# Shaping a nanobody against a legume C2 domain

The target is a C2 domain-containing protein from the legume tribe Phaseoleae, possibly represented here by a single domain. The site consists mainly of β-strands and adjoining loops, with hydrophobic, polar and charged side chains.

Target sequence: MDAKRTLELTVLSLEELHVDWKHAAESLYVVVRAESITSYSTGTATESGGNPSWNEKLVVDVPVHARSITLEVKCKDAPSVKDLGIARIAISDFLGGGTMAPEQCLQFLSYRLRDWEGRRSGVINFSVRVRATEKACSCSGDVVIGVPILWNRQN

Starting binder, a 122-residue nanobody: QVQLVESGGGLVQAGGSLRLSCAASGSISSFHVMGWYRQAPGKQRELVAVILRSGTTLYADSVEGRSTISSDNAKNTVYLQLSSLKPEDTAVYYCNARRIGPDSDSEKDEYWGQGTQVTVSS

Predicted structure:
């Protein structure tokens, strides 16, 4: 049984940050979670045009029942400032329910970041492509005396 | 309501160049992202290029190295320069603008132009 969907998520950049965060780009990284204990992290940012930038692709496995993913911008060093913020992205925003966004189509998205007090702390820019869904494994119990069972790996 | 009007399409020979323009009826500085998409007959609309309010640009792999997106805030216009055109670039090209509304965390305020045809002959 295939219980996941795979995303190619590219973390691009931040914008609308307080000026102090622009000095901290090399301390900032992004953690992606998809309603799972597994998380995916970028390296630290570089500065491009006064904004932190990554242009870093992550391959993220999303449980089929998940309704959202989170992108959290964190600070690696122990500076005097708190972690920057978090964005919660509805998966329906890029799956589209069968609209103009079929599998393998690249999509660009921007979401508002919010700090731990719920205040606006910036905007995160990213792109996402949904890989072809691997089909549920139809393997029968394979107490197989030497005969392999072939699964269709595409849903 | 903001209106987007594309221009600059037409018939061009393979290897040629075109510059597409998207004129907005209002200030483009209010949008978080503007960009160009295209749709060939029988195919899904696909991203070509976007430009963020910061000036950061992003390109689809199919046009990277052959295209430049830029903006002119004083003229409320976004441009897409295409060069080394191929027959595969034949499509209707659409301008798109999006912004995050005050009561939303996502880009719910979205506008599309009516499109301009680009045809590349071999």
């Amino acid at each position: 049984m295939d219980a996941k969907r795979t995303l190619e998520l590219t973390v691009l950049s931040l914008e609308e940050l307080h000026v102090d965060w622009k000095h901290a780009a090399e301390s900032l990284y992004v953690v992606v979670r998809a309603e799972s204990i597994t998380s995916y992290s970028t390296g630290t940012a570089t500065e491009s045009g006064g904004n932190p930038s990554w242009n870093e692709k992550l391959v993220v496995d999303v449980p089929v029942h998940a309704r959202s993913i989170t992108l959290e911008v964190k600070c690696k060093d122990a500076p005097s400032v708190k972690d920057l913020g978090i964005a919660r992205i509805a998966i329906s925003d890029f799956l589209g329910g069968g609209t103009m966004a079929p599998e393998q189509c690249l999509q660009f998205l921007s979401y508002r970041l919010r700090d731990w007090e719920g205040r606006r702390s910036g905007v995160i820019n990213f792109s996402v492509r949904v890989r072809a869904t691997e089909k549920a494994c139809s393997c029968s119990g394979d107490v197989v005396i030497g005969v392999p069972i072939l699964w269709n790996r595409q849903n | 309501q903001v209106q987007l009007v594309e221009s600059g399409g037409g018939l061009v020979q393979a290897g040629g160049s075109l510059r597409l323009s998207c004129a907005a009826s209002g200030s483009i500085s209010s949008f978080h992202v503007m960009g160009w998409y295209r749709q060939a007959p029988g195919k899904q609309r696909e991203l070509v290029a976007v430009i963020l309010r910061s000036g950061t640009t992003l390109y689809a792999d199919s046009v990277e190295g052959r295209s430049t997106i830029s903006s002119d805030n004083a003229k409320n216009t976004v441009y897409l320069q295409l060069s080394s055109l191929k027959p595969e670039d034949t499509a209707v090209y659409y301008c798109n603008a999006r912004r995050i509304g005050p009561d939303s965390d996502s880009e719910k305020d979205e506008y599309w132009g009516q499109g301009t045809q680009v045809t590349v002959s071999s």

Numbering runs sequentially along each chain, without an antibody scheme. All structures and outcomes here are computed, not measured. Each design is made from and compared with the best so far, called the reference.

## 1. Position 32

What does H to R at position 32, in CDR1, achieve? The design ranks about the same, so the reference stays. Histidine hydrogen-bonds to target E16, while arginine forms salt bridges with target E15 and E16; both rest against target V123. The cost of drawing charges out of water may offset the new pairing.

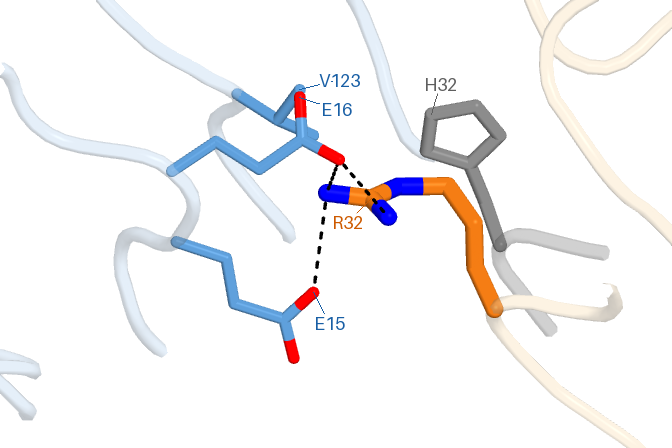
H to R at position 32, with the old side chain gray, the new one orange, and target E15, E16 and V123 blue. Each close-up shows one of several predicted models, with close polar atoms joined by dashes; only those that persist from model to model count as bonds in the text.

## 2. Position 100

Does I to V at position 100, in CDR3, matter? The calculation shows no real preference, and isoleucine stays. The shorter valine keeps target S110 and R112 but loses Y111 and V123. As the binder shifts, its G101 replaces its D105 in bonding to target R112 through the backbone, perhaps compensating in part.

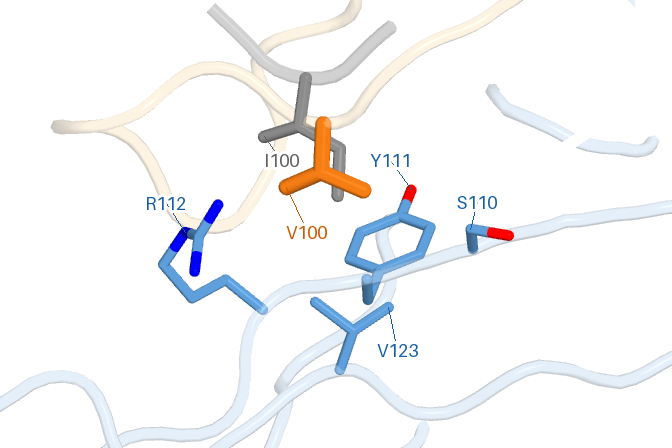
I to V at position 100, with target S110, Y111, R112 and V123.

## 3. Position 53

How does R to S at position 53, in CDR2, fare? It ranks worse and is dropped. Arginine makes a salt bridge with target E16, whereas serine only grazes target E15. The binder also moves, and its E107 loses a hydrogen bond to target S110. A long, positive side chain seems to suit this acidic patch.

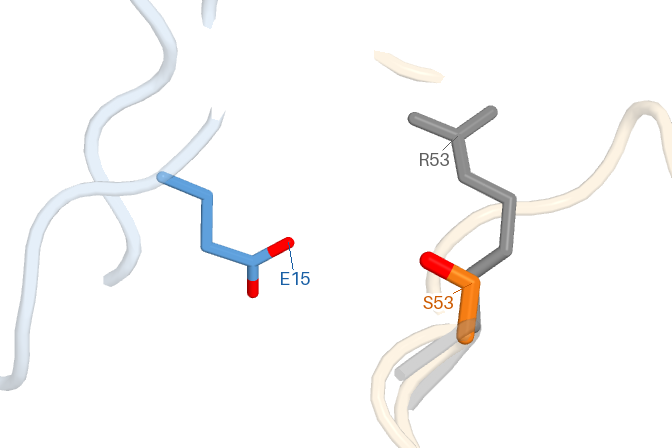
R to S at position 53, with target E15 and the old binder laid onto the new pose.

## 4. Position 52

What follows from L to R at position 52, also in CDR2? The calculation strongly disfavors it, so leucine stays. Leucine lies against target F108 and N125, and a long, charged side chain probably fits poorly there. The variant cannot be placed reliably, so its contacts are unknown.

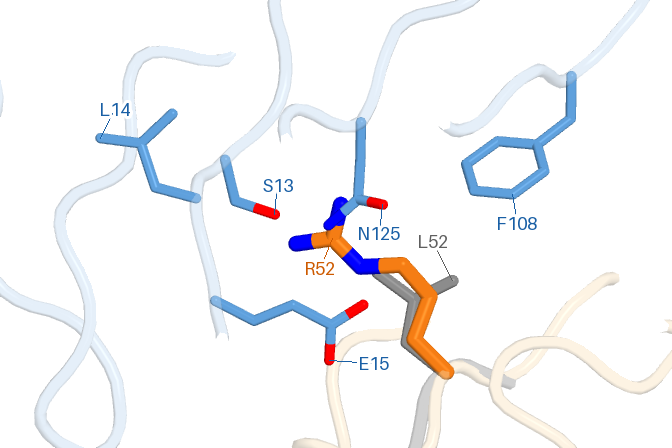
L to R at position 52, laid onto the earlier pose, with target S13, L14, E15, F108 and N125.

## 5. Positions 98 and 106

What if CDR3 takes both R to A at position 98 and S to E at position 106? This design is expected to be a much weaker binder and is discarded. In the reference, binder R98 hydrogen-bonds to the backbone of target F108, and binder S106 meets target Y111. No dependable arrangement emerges for the variant. The lost bond or the new charge near target D93 could be responsible; the edits cannot be separated.

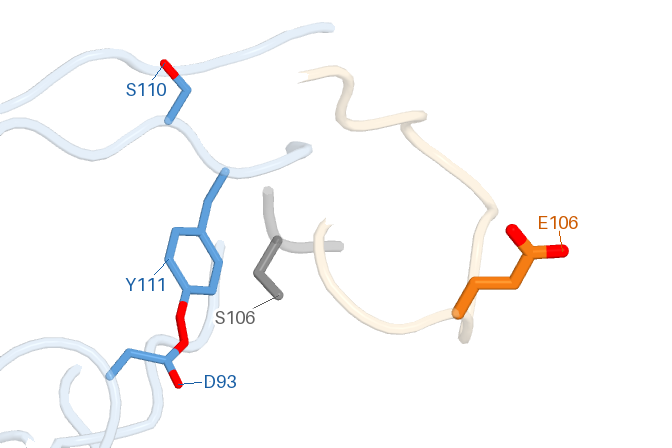
S to E at position 106, laid onto the earlier pose, with target D93, S110 and Y111.

## 6. Position 54

How is S to Y at position 54, in CDR2, received? It underperforms in silico and is set aside. Tyrosine settles against target E15 and N51, which serine only brushes, and the binder moves so that its W112 meets target M100. These added contacts do not explain the decline.

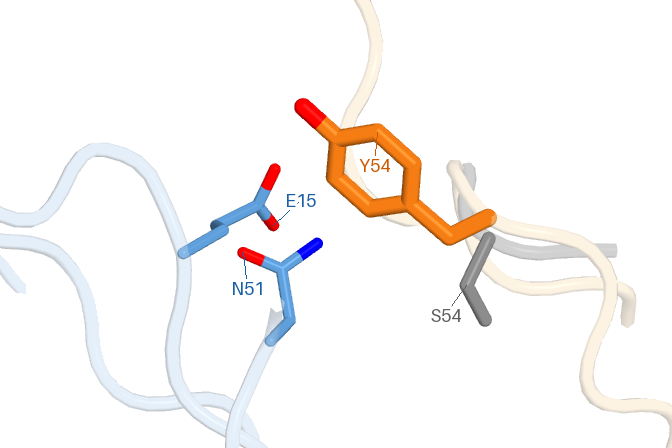
S to Y at position 54, with target E15 and N51 and the old binder laid onto the new pose.

## 7. Positions 56 and 107

What comes of pairing T to I at position 56, in CDR2, with E to S at position 107, in CDR3? The design ranks better and becomes the reference.

Binder T56 has no steady contact, and I56 only skims target S13 and S53. Binder E107 already touches and hydrogen-bonds to target S110, but S107 engages that residue's backbone through both its own backbone and its side chain. The binder resettles, bringing its L47 onto target F108 and moving its L52 from target F108 to L12. Backbone pairing with a strand is a plausible benefit, though neither edit can take sole credit.

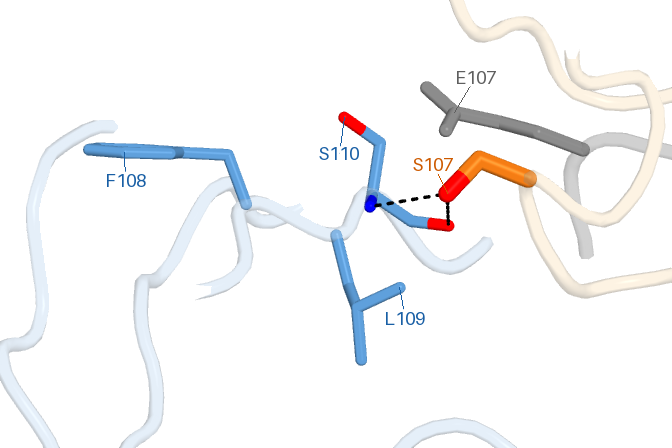
E to S at position 107, with target F108, L109 and S110.

## 8. Position 101

Does G to P at position 101, which restricts the CDR3 backbone, make a difference? The modelled interaction is about as strong as before, and glycine stays. Either residue scarcely reaches target R112. Binder P102 regains a backbone hydrogen bond to target R120 while binder K108 loses a salt bridge to target D93, possibly an even trade.

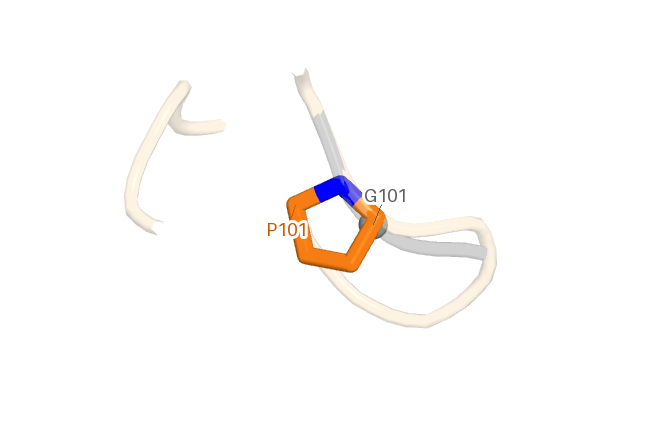
G to P at position 101, with no target residue close enough to draw.

## 9. Position 107

What happens with S to Y at position 107? The modelled interaction gets stronger, making this the reference. Tyrosine gives up the backbone pairing, but still touches and hydrogen-bonds to target S110 and now reaches target L109. After a shift, binder L52 returns to target F108, binder L58 meets target L106, and binder D61 forms a salt bridge with target R129, while some other contacts lapse. Covering the nonpolar L109 may contribute to the gain.

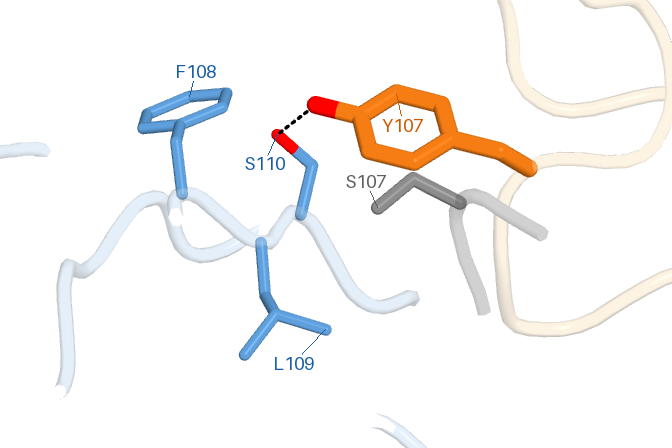
S to Y at position 107, with target F108, L109 and S110.

## 10. Position 52

How does L to R at position 52 behave in this reference? It again ranks far worse and is rejected. Leucine sits against target F108 and N125, while the arginine variant has no trustworthy placement. The same result in both backgrounds suggests that arginine itself is the mismatch.

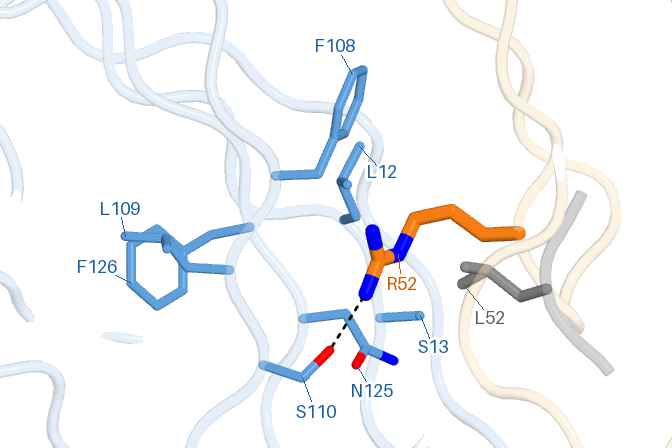
L to R at position 52, with target residues including L12, F108 and N125.

## 11. Position 107

Where does Y to T at position 107 lead? The calculation disfavors it, so tyrosine stays. Threonine still touches target S110 but loses the hydrogen bond there and the contact with target L109. Binder D61 also parts from target R129, and binder G101 and S104 lose backbone hydrogen bonds to target R112. Threonine may be too short to cover this patch.

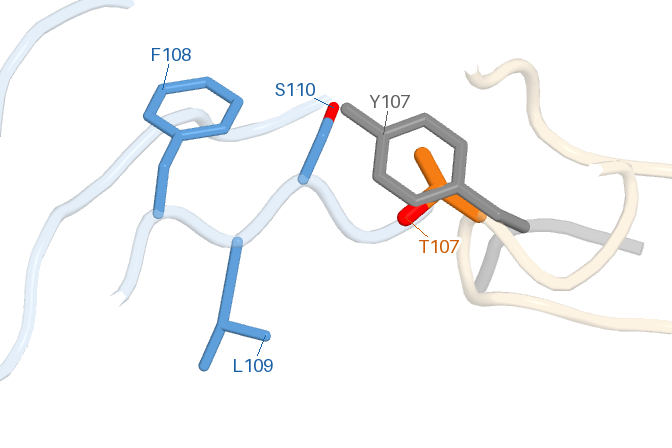
Y to T at position 107, with target F108, L109 and S110.

## 12. Position 107

And what of Y to L at position 107? It outperforms the reference in silico and takes its place. Leucine cannot make tyrosine's hydrogen bond, but it spans target F108, L109 and S110. Binder G101 and S104 lose their bonds to target R112 here too, so nonpolar coverage appears to count for more than those bonds.

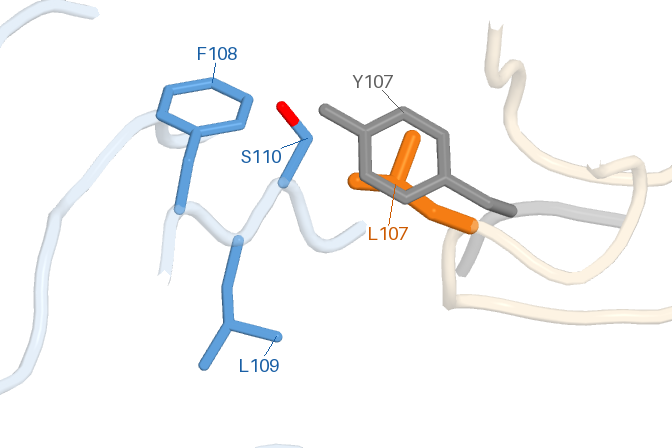
Y to L at position 107, with target F108, L109 and S110.

## 13. Positions 52 and 100

What results from L to V at position 52 together with I to D at position 100? The modelled interaction gets weaker, and neither edit is kept. Valine retains target F108 but exchanges N125 for E15. Aspartate trades isoleucine's packing against target Y111, R112 and V123 for salt bridges with R112 and R120. As the binder shifts, its L107 leaves target F108 and L109, and its R53 leaves target E15. The lost packing may outweigh the new charge pairs, but neither edit can be singled out.

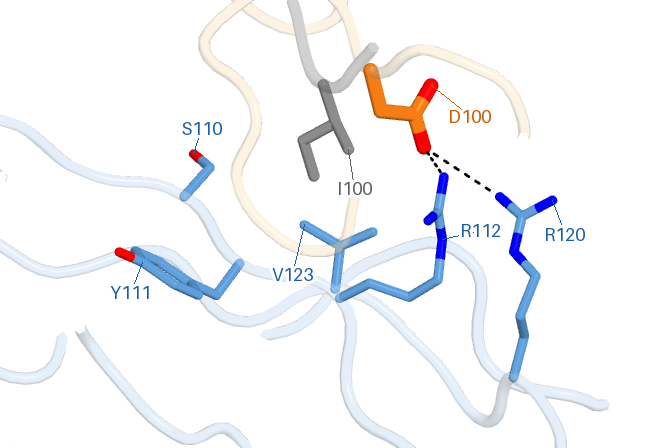
I to D at position 100, with target S110, Y111, R112, R120 and V123.

## 14. Position 58

How does L to I at position 58, in CDR2, turn out? It ranks far worse, so leucine stays. Leucine contacts target L106, F108 and S127, whereas isoleucine contacts target L12 and F108. Binder V33, L52 and L107 all lose target F108, although binder L47 gains it. Moving the side chain's branch nearer the backbone seems to disturb the whole cluster around that ring.

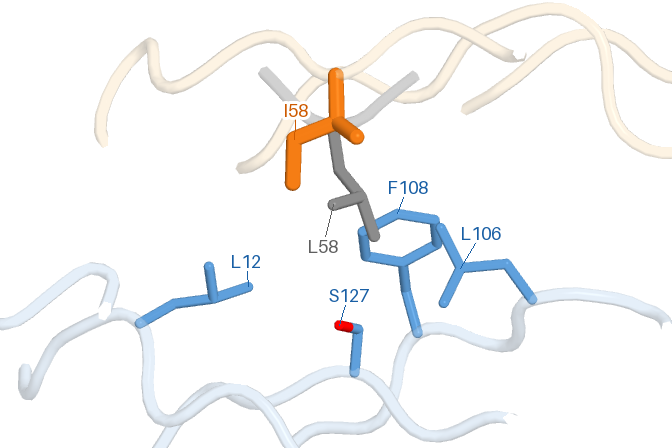
L to I at position 58, with target L12, L106, F108 and S127.

## 15. Position 105

What is the effect of D to T at position 105, in CDR3? The ranking hardly moves, and the reference stands. Threonine loses the salt bridge to target R114 and the packing against target R112 and R114, but keeps the backbone pairing with R112. Binder S104 adds its own backbone hydrogen bond to that residue. The salt bridge therefore looks dispensable.

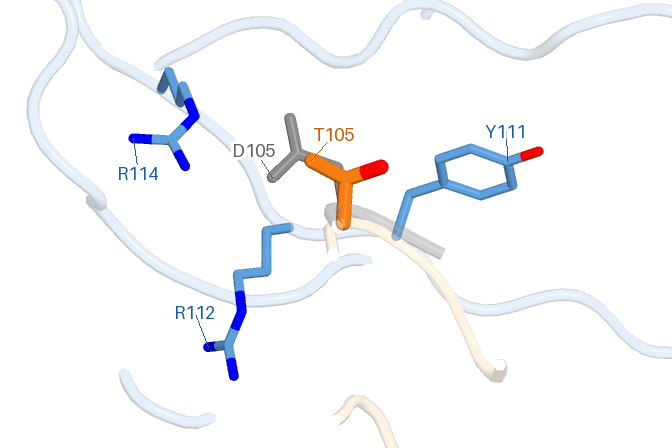
D to T at position 105, with target Y111, R112 and R114.

## 16. Position 100

How does I to R at position 100 compare? It performs about equally in silico and is not adopted. Arginine loses target Y111, keeps R112 and V123, and hydrogen-bonds to S110. Binder H32 also swaps target E16 for F108, S110 and N125. Repulsion from the nearby target R112 may cancel any gain.

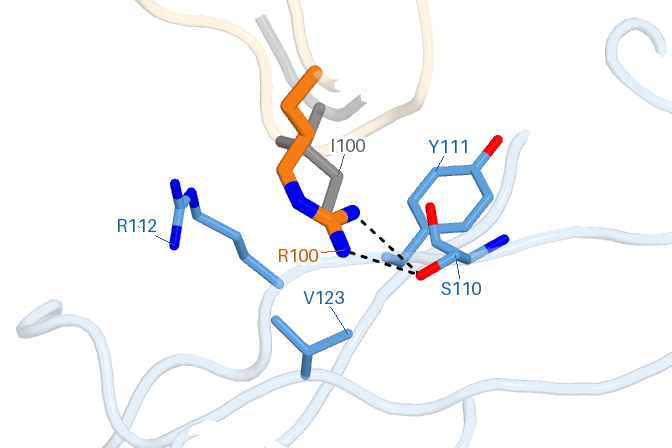
I to R at position 100, with target S110, Y111, R112 and V123.

## 17. Position 59

What does Y to F at position 59, in CDR2, do? Predicted binding is essentially unchanged, and tyrosine stays. Both rings make only glancing contact with target L106, so the hydroxyl probably adds little to the interface.

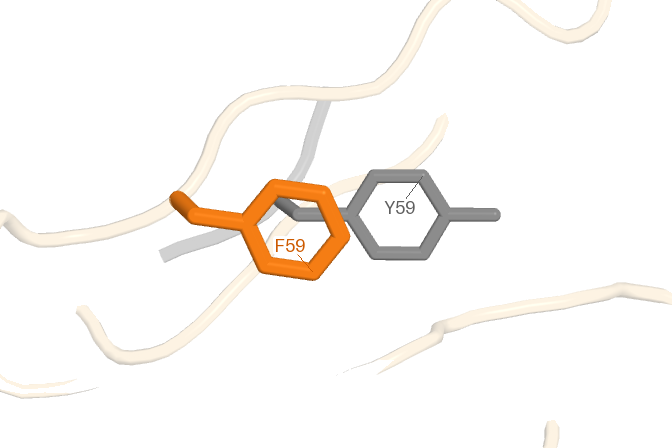
Y to F at position 59, with no target residue close enough to draw.

## What the predictions favor

Design 12 is the best overall. It differs from the start by T to I at position 56 and E to L at position 107, ranks far better, and has a confidently predicted interface.

Final sequence: QVQLVESGGGLVQAGGSLRLSCAASGSISSFHVMGWYRQAPGKQRELVAVILRSGITLYADSVEGRSTISSDNAKNTVYLQLSSLKPEDTAVYYCNARRIGPDSDSLKDEYWGQGTQVTVSS

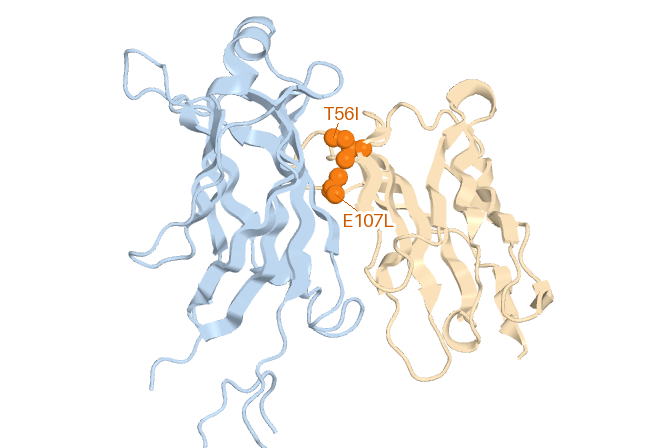
The final complex, with the target pale blue, the binder pale orange, and side chains that differ from the start as orange spheres.

The predictions favor a closely fitted hydrophobic cluster around target F108, formed by binder V33, V50, L52, L58 and L107. Leucine is the best residue tried at position 107, where it also covers target L109 and S110. Binder I56 is carried along, but its own contribution is untested.

Around this core, the calculation favors a positive side chain at binder position 53, facing target E15 and E16. Binder R98 bonds to the target backbone and is prudent to keep, although its loss is never tested alone. Binder position 100 accepts isoleucine, valine or arginine, all able to lie along target R112. Binder positions 32, 59, 101 and 105 tolerate the edits tried without benefiting.

In the binder, the predictions argue most strongly against arginine at 52, isoleucine at 58, and alanine at 98 combined with glutamate at 106. They also disfavor serine at 53, tyrosine at 54, threonine at 107, and valine at 52 combined with aspartate at 100. Overall, they favor preserving the nonpolar fit over adding salt bridges.